User: An aromatic tryptophan sits on a helix at one end of this site on N-acetylmuramoyl-L-alanine amidase from Bacteroides, the target of a 71-residue minibinder.

The target sequence is MRTVHLIVIHCSATKENETFTEIELEKSHRQRGLNGIGYHYYIRRDGNIKSTRPVRKPGAHARGHNLGSIAICYEGGLNQRGVPKDTRTEWQKHSMIVLIRALLTDFPMCHICGHRDLPQIPDDNSLIEPESWLRECPCFDAAREYGYLKKEVVSY

The starting binder is MTVEELVRRLRELGFSDPDEIRIMARILLLMLAKPRSPEDERFRAFIATRFSAETADGEELTAGEALERIR

Backbone model:
Amino acid sequence: MRTVHLIVIHCSATKENETFTEIELEKSHRQRGLNGIGYHYYIRRDGNIKSTRPVRKPGAHARGHNLGSIAICYEGGLNQRGVPKDTRTEWQKHSMIVLIRALLTDFPMCHICGHRDLPQIPDDNSLIEPESWLRECPCFDAAREYGYLKKEVVSY
Amino acid sequence: MTVEELVRRLRELGFSDPDEIRIMARILLLMLAKPRSPEDERFRAFIATRFSAETADGEELTAGEALERIR
């Protein structure tokens, strides 16, 4: 089993008024040359948690960080005009907390962060998303919002 | 009840993907544990319907449905 020390939060970079299913996500990633969805979990706007890549395998979501991380993506990240926004529904927020708690039971040394918190690999033109998006995804401060979950596990 | 016991029971129900089995087992443990806060209690009822996995026979069960079958 690979050593996992990080949980990375992404968004699908889709508008809050549009549906972007795990089937569409897979097609998008395959068109970019991936062998399937690069995230391990995808959380739909209604809060449904989809298992999209085996946890035992590295993701394909952040150059230089795939081997040591688990990636969770929520559906959304843009307002109706395509501008970056924290579009998480209350259902997505609840599901994210439960999923992170469950993962921390198996991977208690993980820290939680957002995609934009990762050091970027220079000259990686094969990134899934445009360079400007790397400063926005997942459109909220995931490390600040979920950091307390690590304290719950470690304190026992 | 331990995660290993839940994994075993989930395999008996027909789940076959080991990564899905482990995360389901962890979710079931969270659902069975004494709540740490009132917010935890709400999240358990919620998550019972929001995570599901498919058995080898193609049946999709939510976490709540899987828990009822394990008893």
């Amino acid at each position: 089993m690979r050593t996992v020390h990080l949980i990375v939060i992404h968004c699908s970079a889709t508008k809050e008024n549009e549906t972007f299913t795990e089937i569409e996500l897979e097609k998008s990633h395959r068109q970019r040359g991936l062998n399937g969805i690069g995230y391990h979990y995808y959380i739909r706007r209604d809060g449904n948690i989809k298992s999209t890549r085996p946890v035992r395998k590295p993701g394909a979501h952040a150059r230089g960080h795939n081997l040591g991380s688990i990636a969770i993506c929520y559906e959304g990240g843009l307002n109706q005009r395509g501008v970056p926004k924290d579009t998480r529904t209350e259902w997505q927020k609840h599901s994210m907390i439960v999923l992170i708690r469950a993962l921390l039971t198996d991977f208690p040394m993980c820290h939680i962060c957002g995609h934009r918190d990762l050091p970027q690999i220079p000259d990686d033109n094969s990134l899934i998303e445009p360079e400007s998006w790397l400063r926005e995804c997942p459109c909220f401060d995931a490390a600040r919002e979920y950091g307390y979950l690590k304290k719950e596990v470690v304190s026992y | 009840m331990t995660v290993e016991e839940l994994v075993r029971r989930l395999r008996e129900l027909g789940f076959s993907d080991p990564d899905e089995i482990r995360i389901m087992a962890r979710i079931l443990l969270l659902m069975l544990a004494k709540p740490r806060s009132p917010e935890d209690e709400r999240f358990r009822a919620f998550i019972a319907t929001r995570f599901s996995a498919e058995t080898a026979d193609g049946e999709e069960l939510t976490a709540g449905e899987a828990l009822e079958r394990i008893r």

How do they meet?

Reply: Every structure and outcome here is computed, and none is measured. The binder's third helix lies against that tryptophan, target Trp91, and reaches a strand at target Ile49. Its second helix covers target Ala102 and Leu103, with salt bridges to target Arg56 and Asp106. This binder is our initial working design, the one each trial mutates and is compared with until a better variant replaces it.

User: What does p.Arg22Val do in the second helix?

Reply: It is predicted to diminish binding. Binder Arg22 forms a salt bridge with target Asp106, which a short, uncharged valine cannot supply. The variant has no reliable placement on the target, so blaming the missing bridge is an inference. Arginine stays.

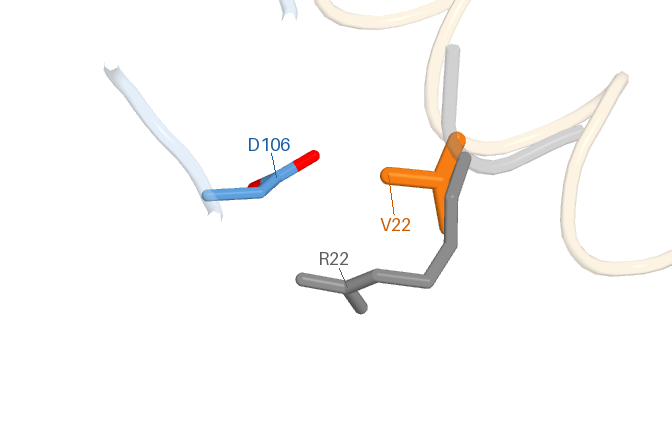
The p.Arg22Val mutation, with the old side chain in gray, the new one in orange and target Asp106 in blue. Throughout, dashed lines are the polar contacts of just the one model drawn; some don't hold up in repeat predictions, and the text doesn't count them.

User: And p.Ile23His, next door?

Reply: This is predicted to diminish binding sharply. Binder Ile23 rests against target Leu99, Ala102 and Leu103, whereas the histidine variant yields no trustworthy complex. Its wider, rigid ring may fit this space poorly, and the mutation is dropped.

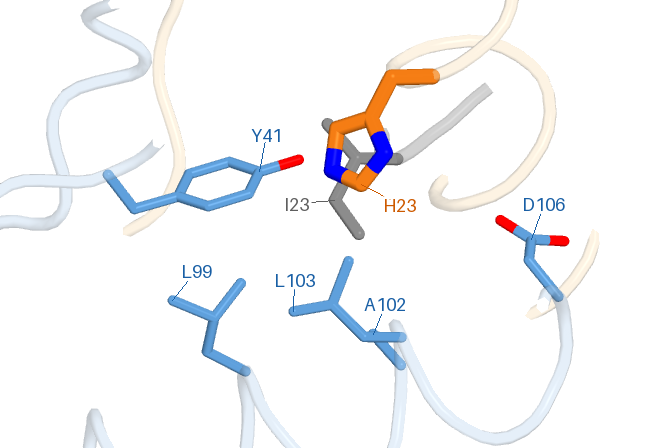
The p.Ile23His mutation beside target Tyr41, Leu99, Ala102, Leu103 and Asp106.

User: How does p.Arg50Met fare in the third helix?

Reply: Binding is predicted to diminish greatly. Binder Arg50 hydrogen-bonds to the backbone of target Asp46, lies along target Gly47 and Asn48, and pairs backbone to backbone with target Ile49. Methionine is long but its side chain donates no hydrogen bond, which may be why the variant's position is uncertain. Arginine remains.

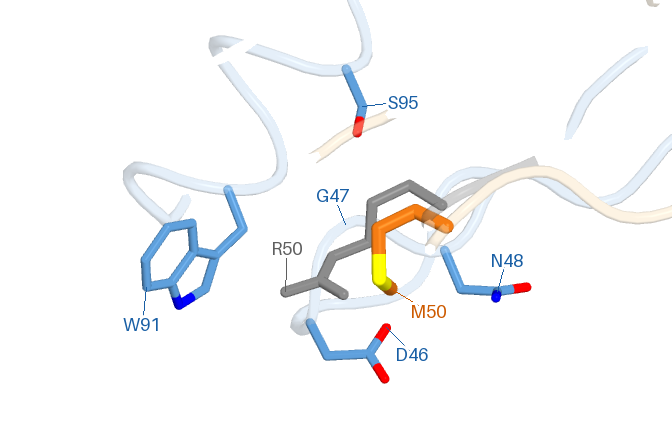
The p.Arg50Met mutation with target Asp46, Gly47, Asn48, Trp91 and Ser95.

User: What about p.Ile23Asp?

Reply: It is predicted to boost binding, and it enters the working design. The position gives up its hydrophobic contacts with target Leu99, Ala102 and Leu103. Aspartate instead sits against target Tyr41 and hydrogen-bonds to both that residue and target Ser51. A compact carboxylate probably suits their hydroxyls, while the histidine result suggests that polarity alone is insufficient.

Elsewhere, binder Leu30 gains contact with target Val98, and binder Arg36 forms a salt bridge with target Glu152. Binder Asp19 loses its packing against target Val55 and its bond to the backbone of target Arg56, and binder Arg26 leaves target Ala102.

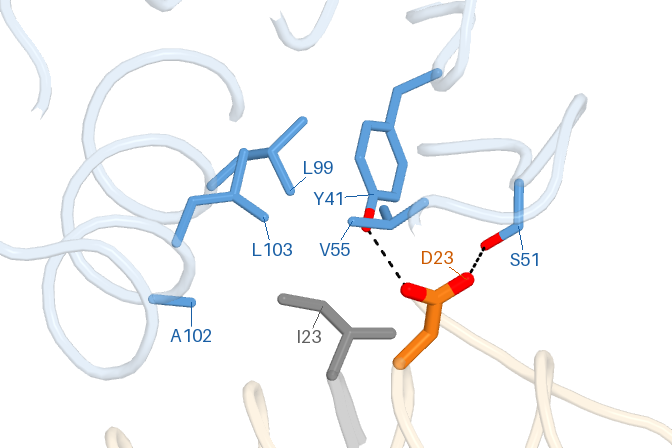
The p.Ile23Asp mutation among target Tyr41, Ser51, Val55, Leu99, Ala102 and Leu103.

User: What follows from p.Phe46Leu in the third helix?

Reply: Predicted binding is greatly diminished, so the mutation is set aside. The ring of binder Phe46 lies against target Trp91, His94 and Ser95. With leucine, no dependable arrangement emerges. A branched aliphatic group may be a poor substitute for a flat ring beside these aromatic residues.

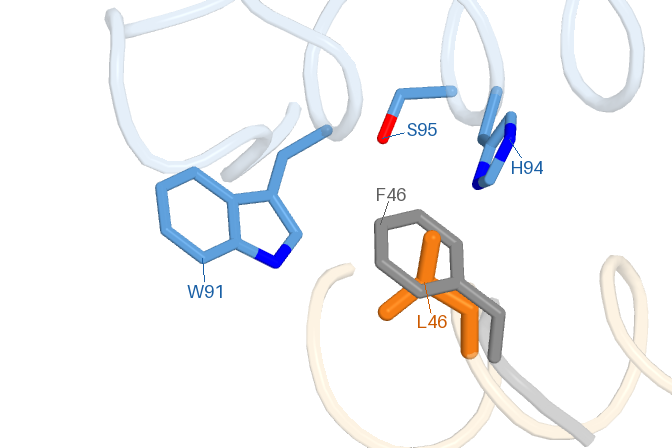
The p.Phe46Leu mutation beside target Trp91, His94 and Ser95.

User: And p.Leu30Arg in the second helix?

Reply: This too is predicted to diminish binding severely. Binder Leu30 touches target Val98 and Arg101. An arginine would bring positive charge close to that target arginine and a polar tip close to the valine. This is only a plausible explanation, since the variant cannot be placed with confidence. Leucine stays.

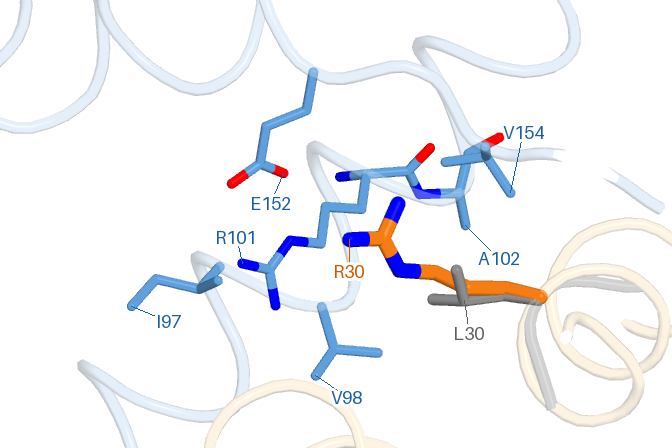
The p.Leu30Arg variant laid onto the earlier design's pose, with target Ile97, Val98, Arg101, Ala102, Glu152 and Val154.

User: How about p.Arg36Tyr, in the loop between those helices?

Reply: Predicted binding is about unchanged. Binder Arg36 has a salt bridge with target Glu152. Tyrosine lacks that bridge but lies against target Arg101, Glu152 and Tyr156, and its backbone hydrogen-bonds to the last of these. The gains and loss may cancel, and the working design keeps arginine.

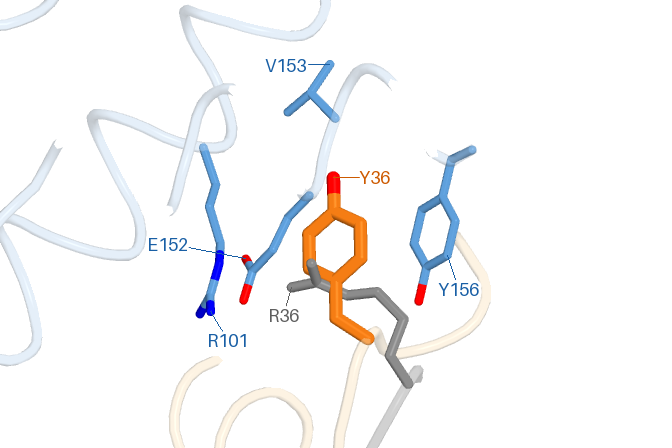
The p.Arg36Tyr mutation with target Arg101, Glu152, Val153 and Tyr156.

User: What does the trial of p.Arg50Gln show?

Reply: Glutamine is predicted to diminish binding sharply and is not adopted. No convincing complex shows what replaces the arginine's contacts from target Asp46 to Ile49. Glutamine can donate hydrogen bonds, so that ability alone seems insufficient, and arginine's reach or charge may matter.

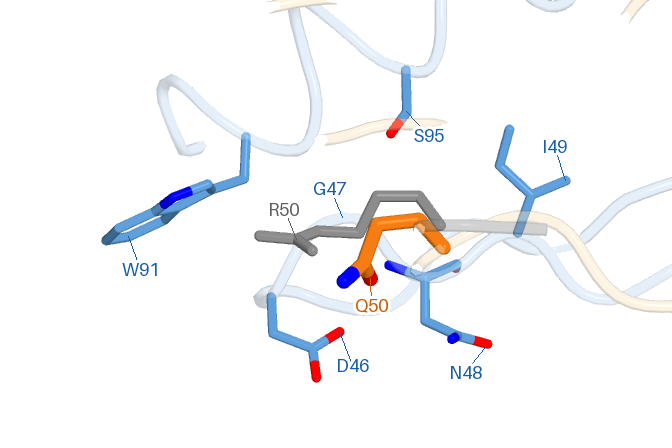
The p.Arg50Gln mutation near target Asp46, Gly47, Asn48, Ile49, Trp91 and Ser95.

User: And p.Phe43Leu in the third helix?

Reply: It is predicted to boost binding greatly, and it joins Asp23 in the working design. Binder Phe43 contacts target His94, Ile97 and Val98, while leucine keeps only His94. Binder Arg36 also loses its hold on target Glu152. These losses do not explain the gain, though a smaller side chain might let the helix settle more comfortably.

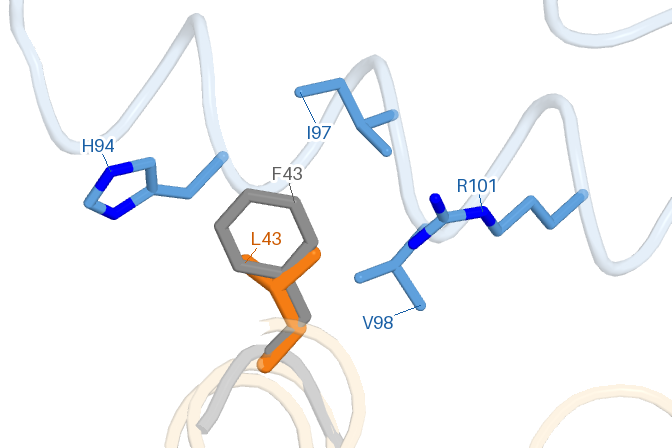
The p.Phe43Leu mutation beside target His94, Ile97, Val98 and Arg101.

User: What happens with p.Phe46His, a turn further along?

Reply: Histidine is predicted to boost binding and is carried forward. Like phenylalanine, it rests against target Trp91 and His94, but it adds hydrogen bonds to the backbone of target Trp91 and to target Ser95. Together with the leucine result here, this suggests a preference for a flat ring, especially one with polar atoms at its edge.

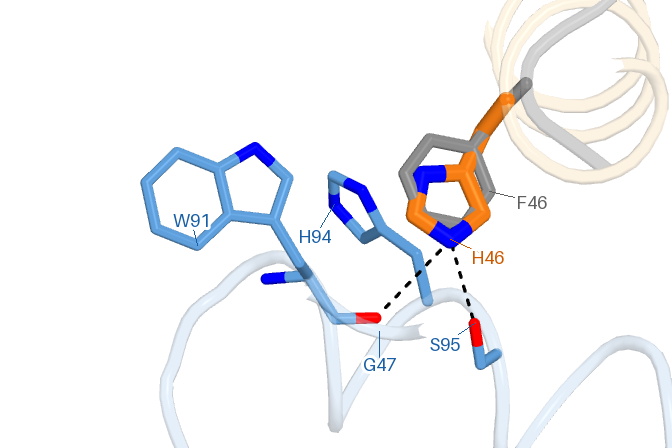
The p.Phe46His mutation with target Gly47, Trp91, His94 and Ser95.

User: How does p.Leu30Val compare?

Reply: A boost in binding is predicted, so the working design takes valine. Old and new side chains both contact target Val98, Arg101 and Ala102. The differences lie nearby, where binder Leu29 now meets target Thr105 and binder Arg36 regains its bridge to target Glu152. A hydrophobic side chain that branches near the backbone may seat this helix better.

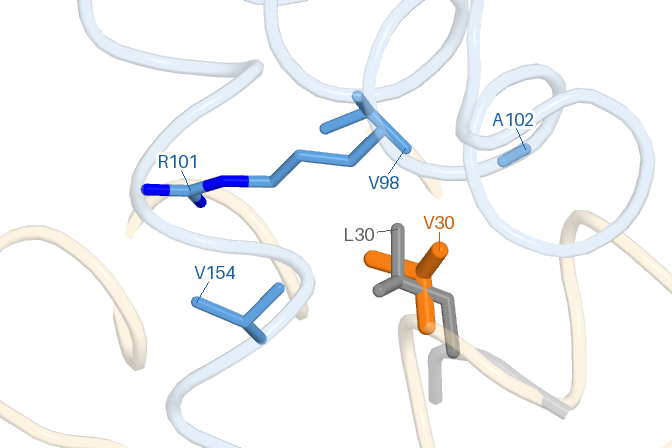
The p.Leu30Val mutation among target Val98, Arg101, Ala102 and Val154.

User: What about p.Arg50Thr?

Reply: It is predicted to diminish binding. Threonine retains contact with target Gly47 and the backbone pairing with target Ile49, but loses the hydrogen bond to target Asp46 and the contact with target Asn48. As with methionine and glutamine, the likely shortfall is the absence of arginine's far-reaching charged tip. Arginine is retained.

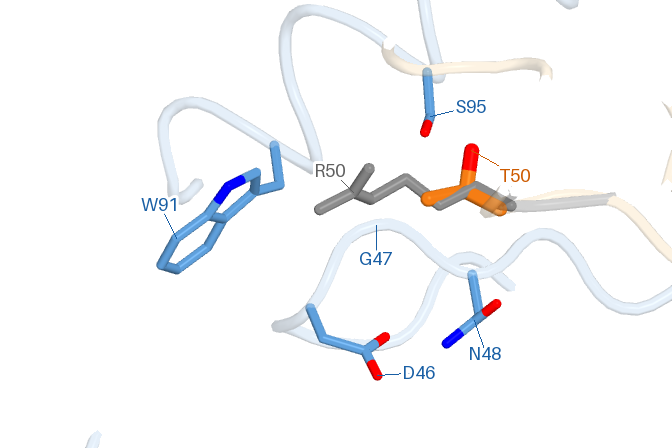
The p.Arg50Thr mutation beside target Asp46, Gly47, Asn48, Trp91 and Ser95.

User: And p.Lys34Met in the connecting loop?

Reply: Binding is predicted to stay roughly level. Binder Lys34 has no persistent partner, and methionine only grazes target Arg101. Binder Arg26, Val30 and Arg36 lose contact with target Leu103, Val98 and Glu152, respectively, at no evident net cost. Lysine stays.

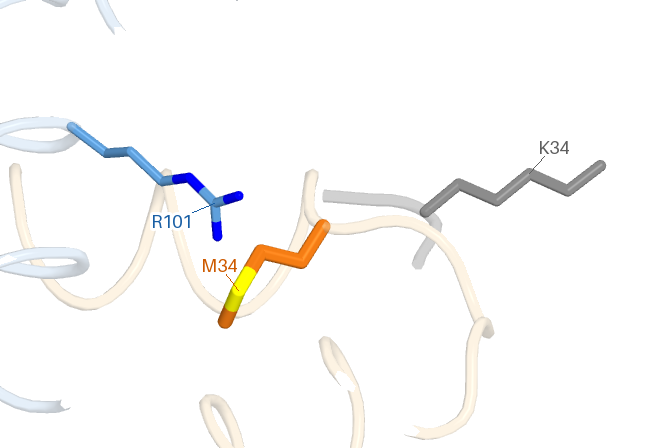
The p.Lys34Met mutation near target Arg101, with the old binder laid onto the new pose.

User: What does p.Ile47Phe do in the third helix?

Reply: It is predicted to diminish binding greatly and is discarded. Phenylalanine touches target Ile49 and Val98 just as isoleucine does, but binder Arg26 parts from target Leu103 and binder Val30 from target Val98. Those losses also accompany the neutral p.Lys34Met, so they hardly explain the drop. The ring may simply be too bulky here.

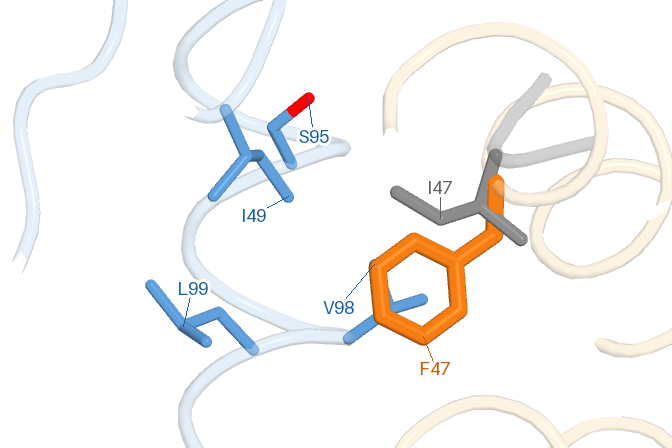
The p.Ile47Phe mutation among target Ile49, Ser95, Val98 and Leu99.

User: How does p.Arg36Lys fare?

Reply: It makes little predicted difference, and arginine remains. Lysine keeps the positive charge but loses the salt bridge with target Glu152 and finds no lasting replacement. This agrees with the tyrosine trial in suggesting that the bridge is dispensable.

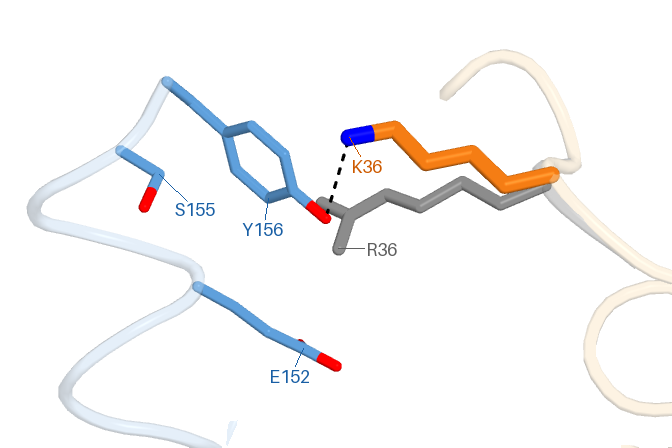
The p.Arg36Lys mutation with target Glu152, Ser155 and Tyr156.

User: And p.Val30Ile?

Reply: Predicted binding holds about steady. Isoleucine preserves valine's contacts with target Val98, Arg101 and Ala102 and reaches target Tyr156, as does binder Arg36. Valine and isoleucine both branch near the backbone, which may matter more than the extra reach. The working design keeps valine.

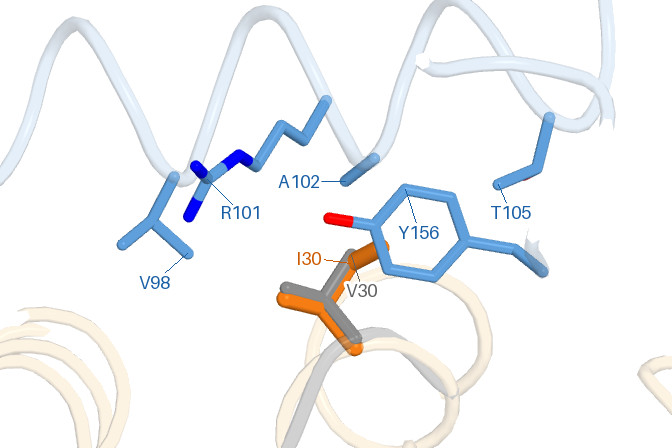
The p.Val30Ile mutation beside target Val98, Arg101, Ala102, Thr105 and Tyr156.

User: What comes of p.His46Met?

Reply: Methionine is predicted to diminish binding, so histidine stays. It still touches target His94, but the contact with target Trp91 and the hydrogen bonds to that residue and target Ser95 disappear, again pointing to the value of a polar ring. Elsewhere, binder Arg26 exchanges target Leu103 for a hydrogen bond to target Tyr41, binder Ile47 gains target Ser95, and binder Leu43 loses a contact it has by now with target Val98.

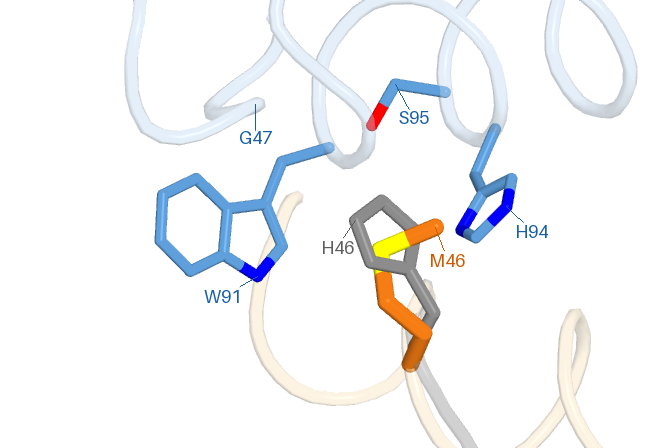
The p.His46Met mutation with target Gly47, Trp91, His94 and Ser95.

User: What about p.Ile27Trp in the second helix?

Reply: Binding is predicted to diminish steeply, and isoleucine is kept. Binder Ile27 only brushes target Val98 and Ala102, but light contact need not mean spare room. Tryptophan probably crowds the interface, although no reliable structure of the variant shows this.

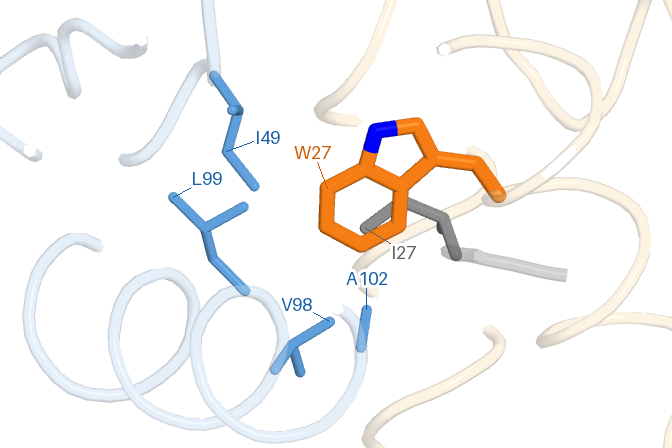
The p.Ile27Trp mutation among target Ile49, Val98, Leu99 and Ala102.

User: And p.Lys34Trp?

Reply: It is predicted to diminish binding and is left out. Where lysine has no stable contact, tryptophan lies against target Val98 and Arg101. Meanwhile binder Val30 and Leu43 lose target Val98, and binder Arg36 loses its bridge to target Glu152. The large ring may displace helix packing more than the tolerated methionine does.

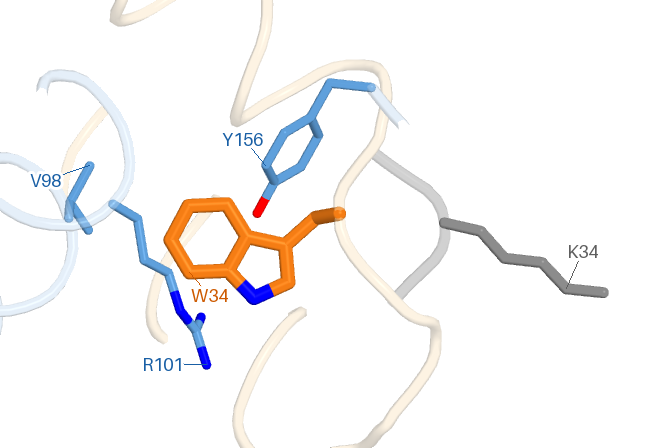
The p.Lys34Trp mutation beside target Val98, Arg101 and Tyr156.

User: Which design ranks best overall?

Reply: The one carrying p.Ile23Asp, p.Leu30Val, p.Phe43Leu and p.Phe46His. Together these are predicted to boost binding greatly over the start, and the interface is modelled with confidence.

Its sequence is MTVEELVRRLRELGFSDPDEIRDMARILLVMLAKPRSPEDERLRAHIATRFSAETADGEELTAGEALERIR

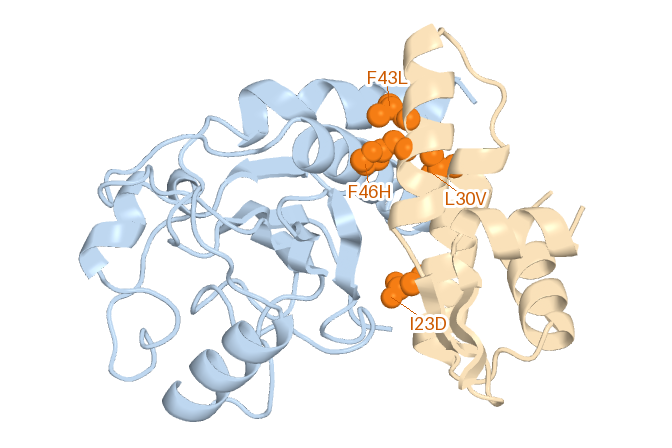
The whole final complex, with the target in pale blue, the binder in pale orange and the side chains that differ from the start as orange spheres.

User: What does this target want from a binder?

Reply: On the binder's second helix, the predictions favor aspartate at 23 for the hydroxyls of target Tyr41 and Ser51, arginine at 22 for target Asp106, and valine or isoleucine at 30 against target Val98, Arg101 and Ala102. On the third helix, they favor leucine at 43 and isoleucine at 47 over phenylalanine, histidine's hydrogen-bonding ring at 46 beside target Trp91 and Ser95, and arginine at 50 reaching the backbone of target Asp46. Modelled salt bridges also join binder Asp19, Arg26 and Asp40 to target Arg56, Asp106 and Arg101, respectively, though no trial tests them.

The binder's loop is more forgiving, accepting methionine at 34 and tyrosine or lysine at 36 without predicted gain. The predictions argue against tryptophan at 27 or 34, histidine at 23, arginine at 30, losing the ring at 46, and replacing the arginines at 22 or 50. Overall, they favor modest hydrophobic side chains around target Val98, flanked by polar groups that match their partners in shape and reach.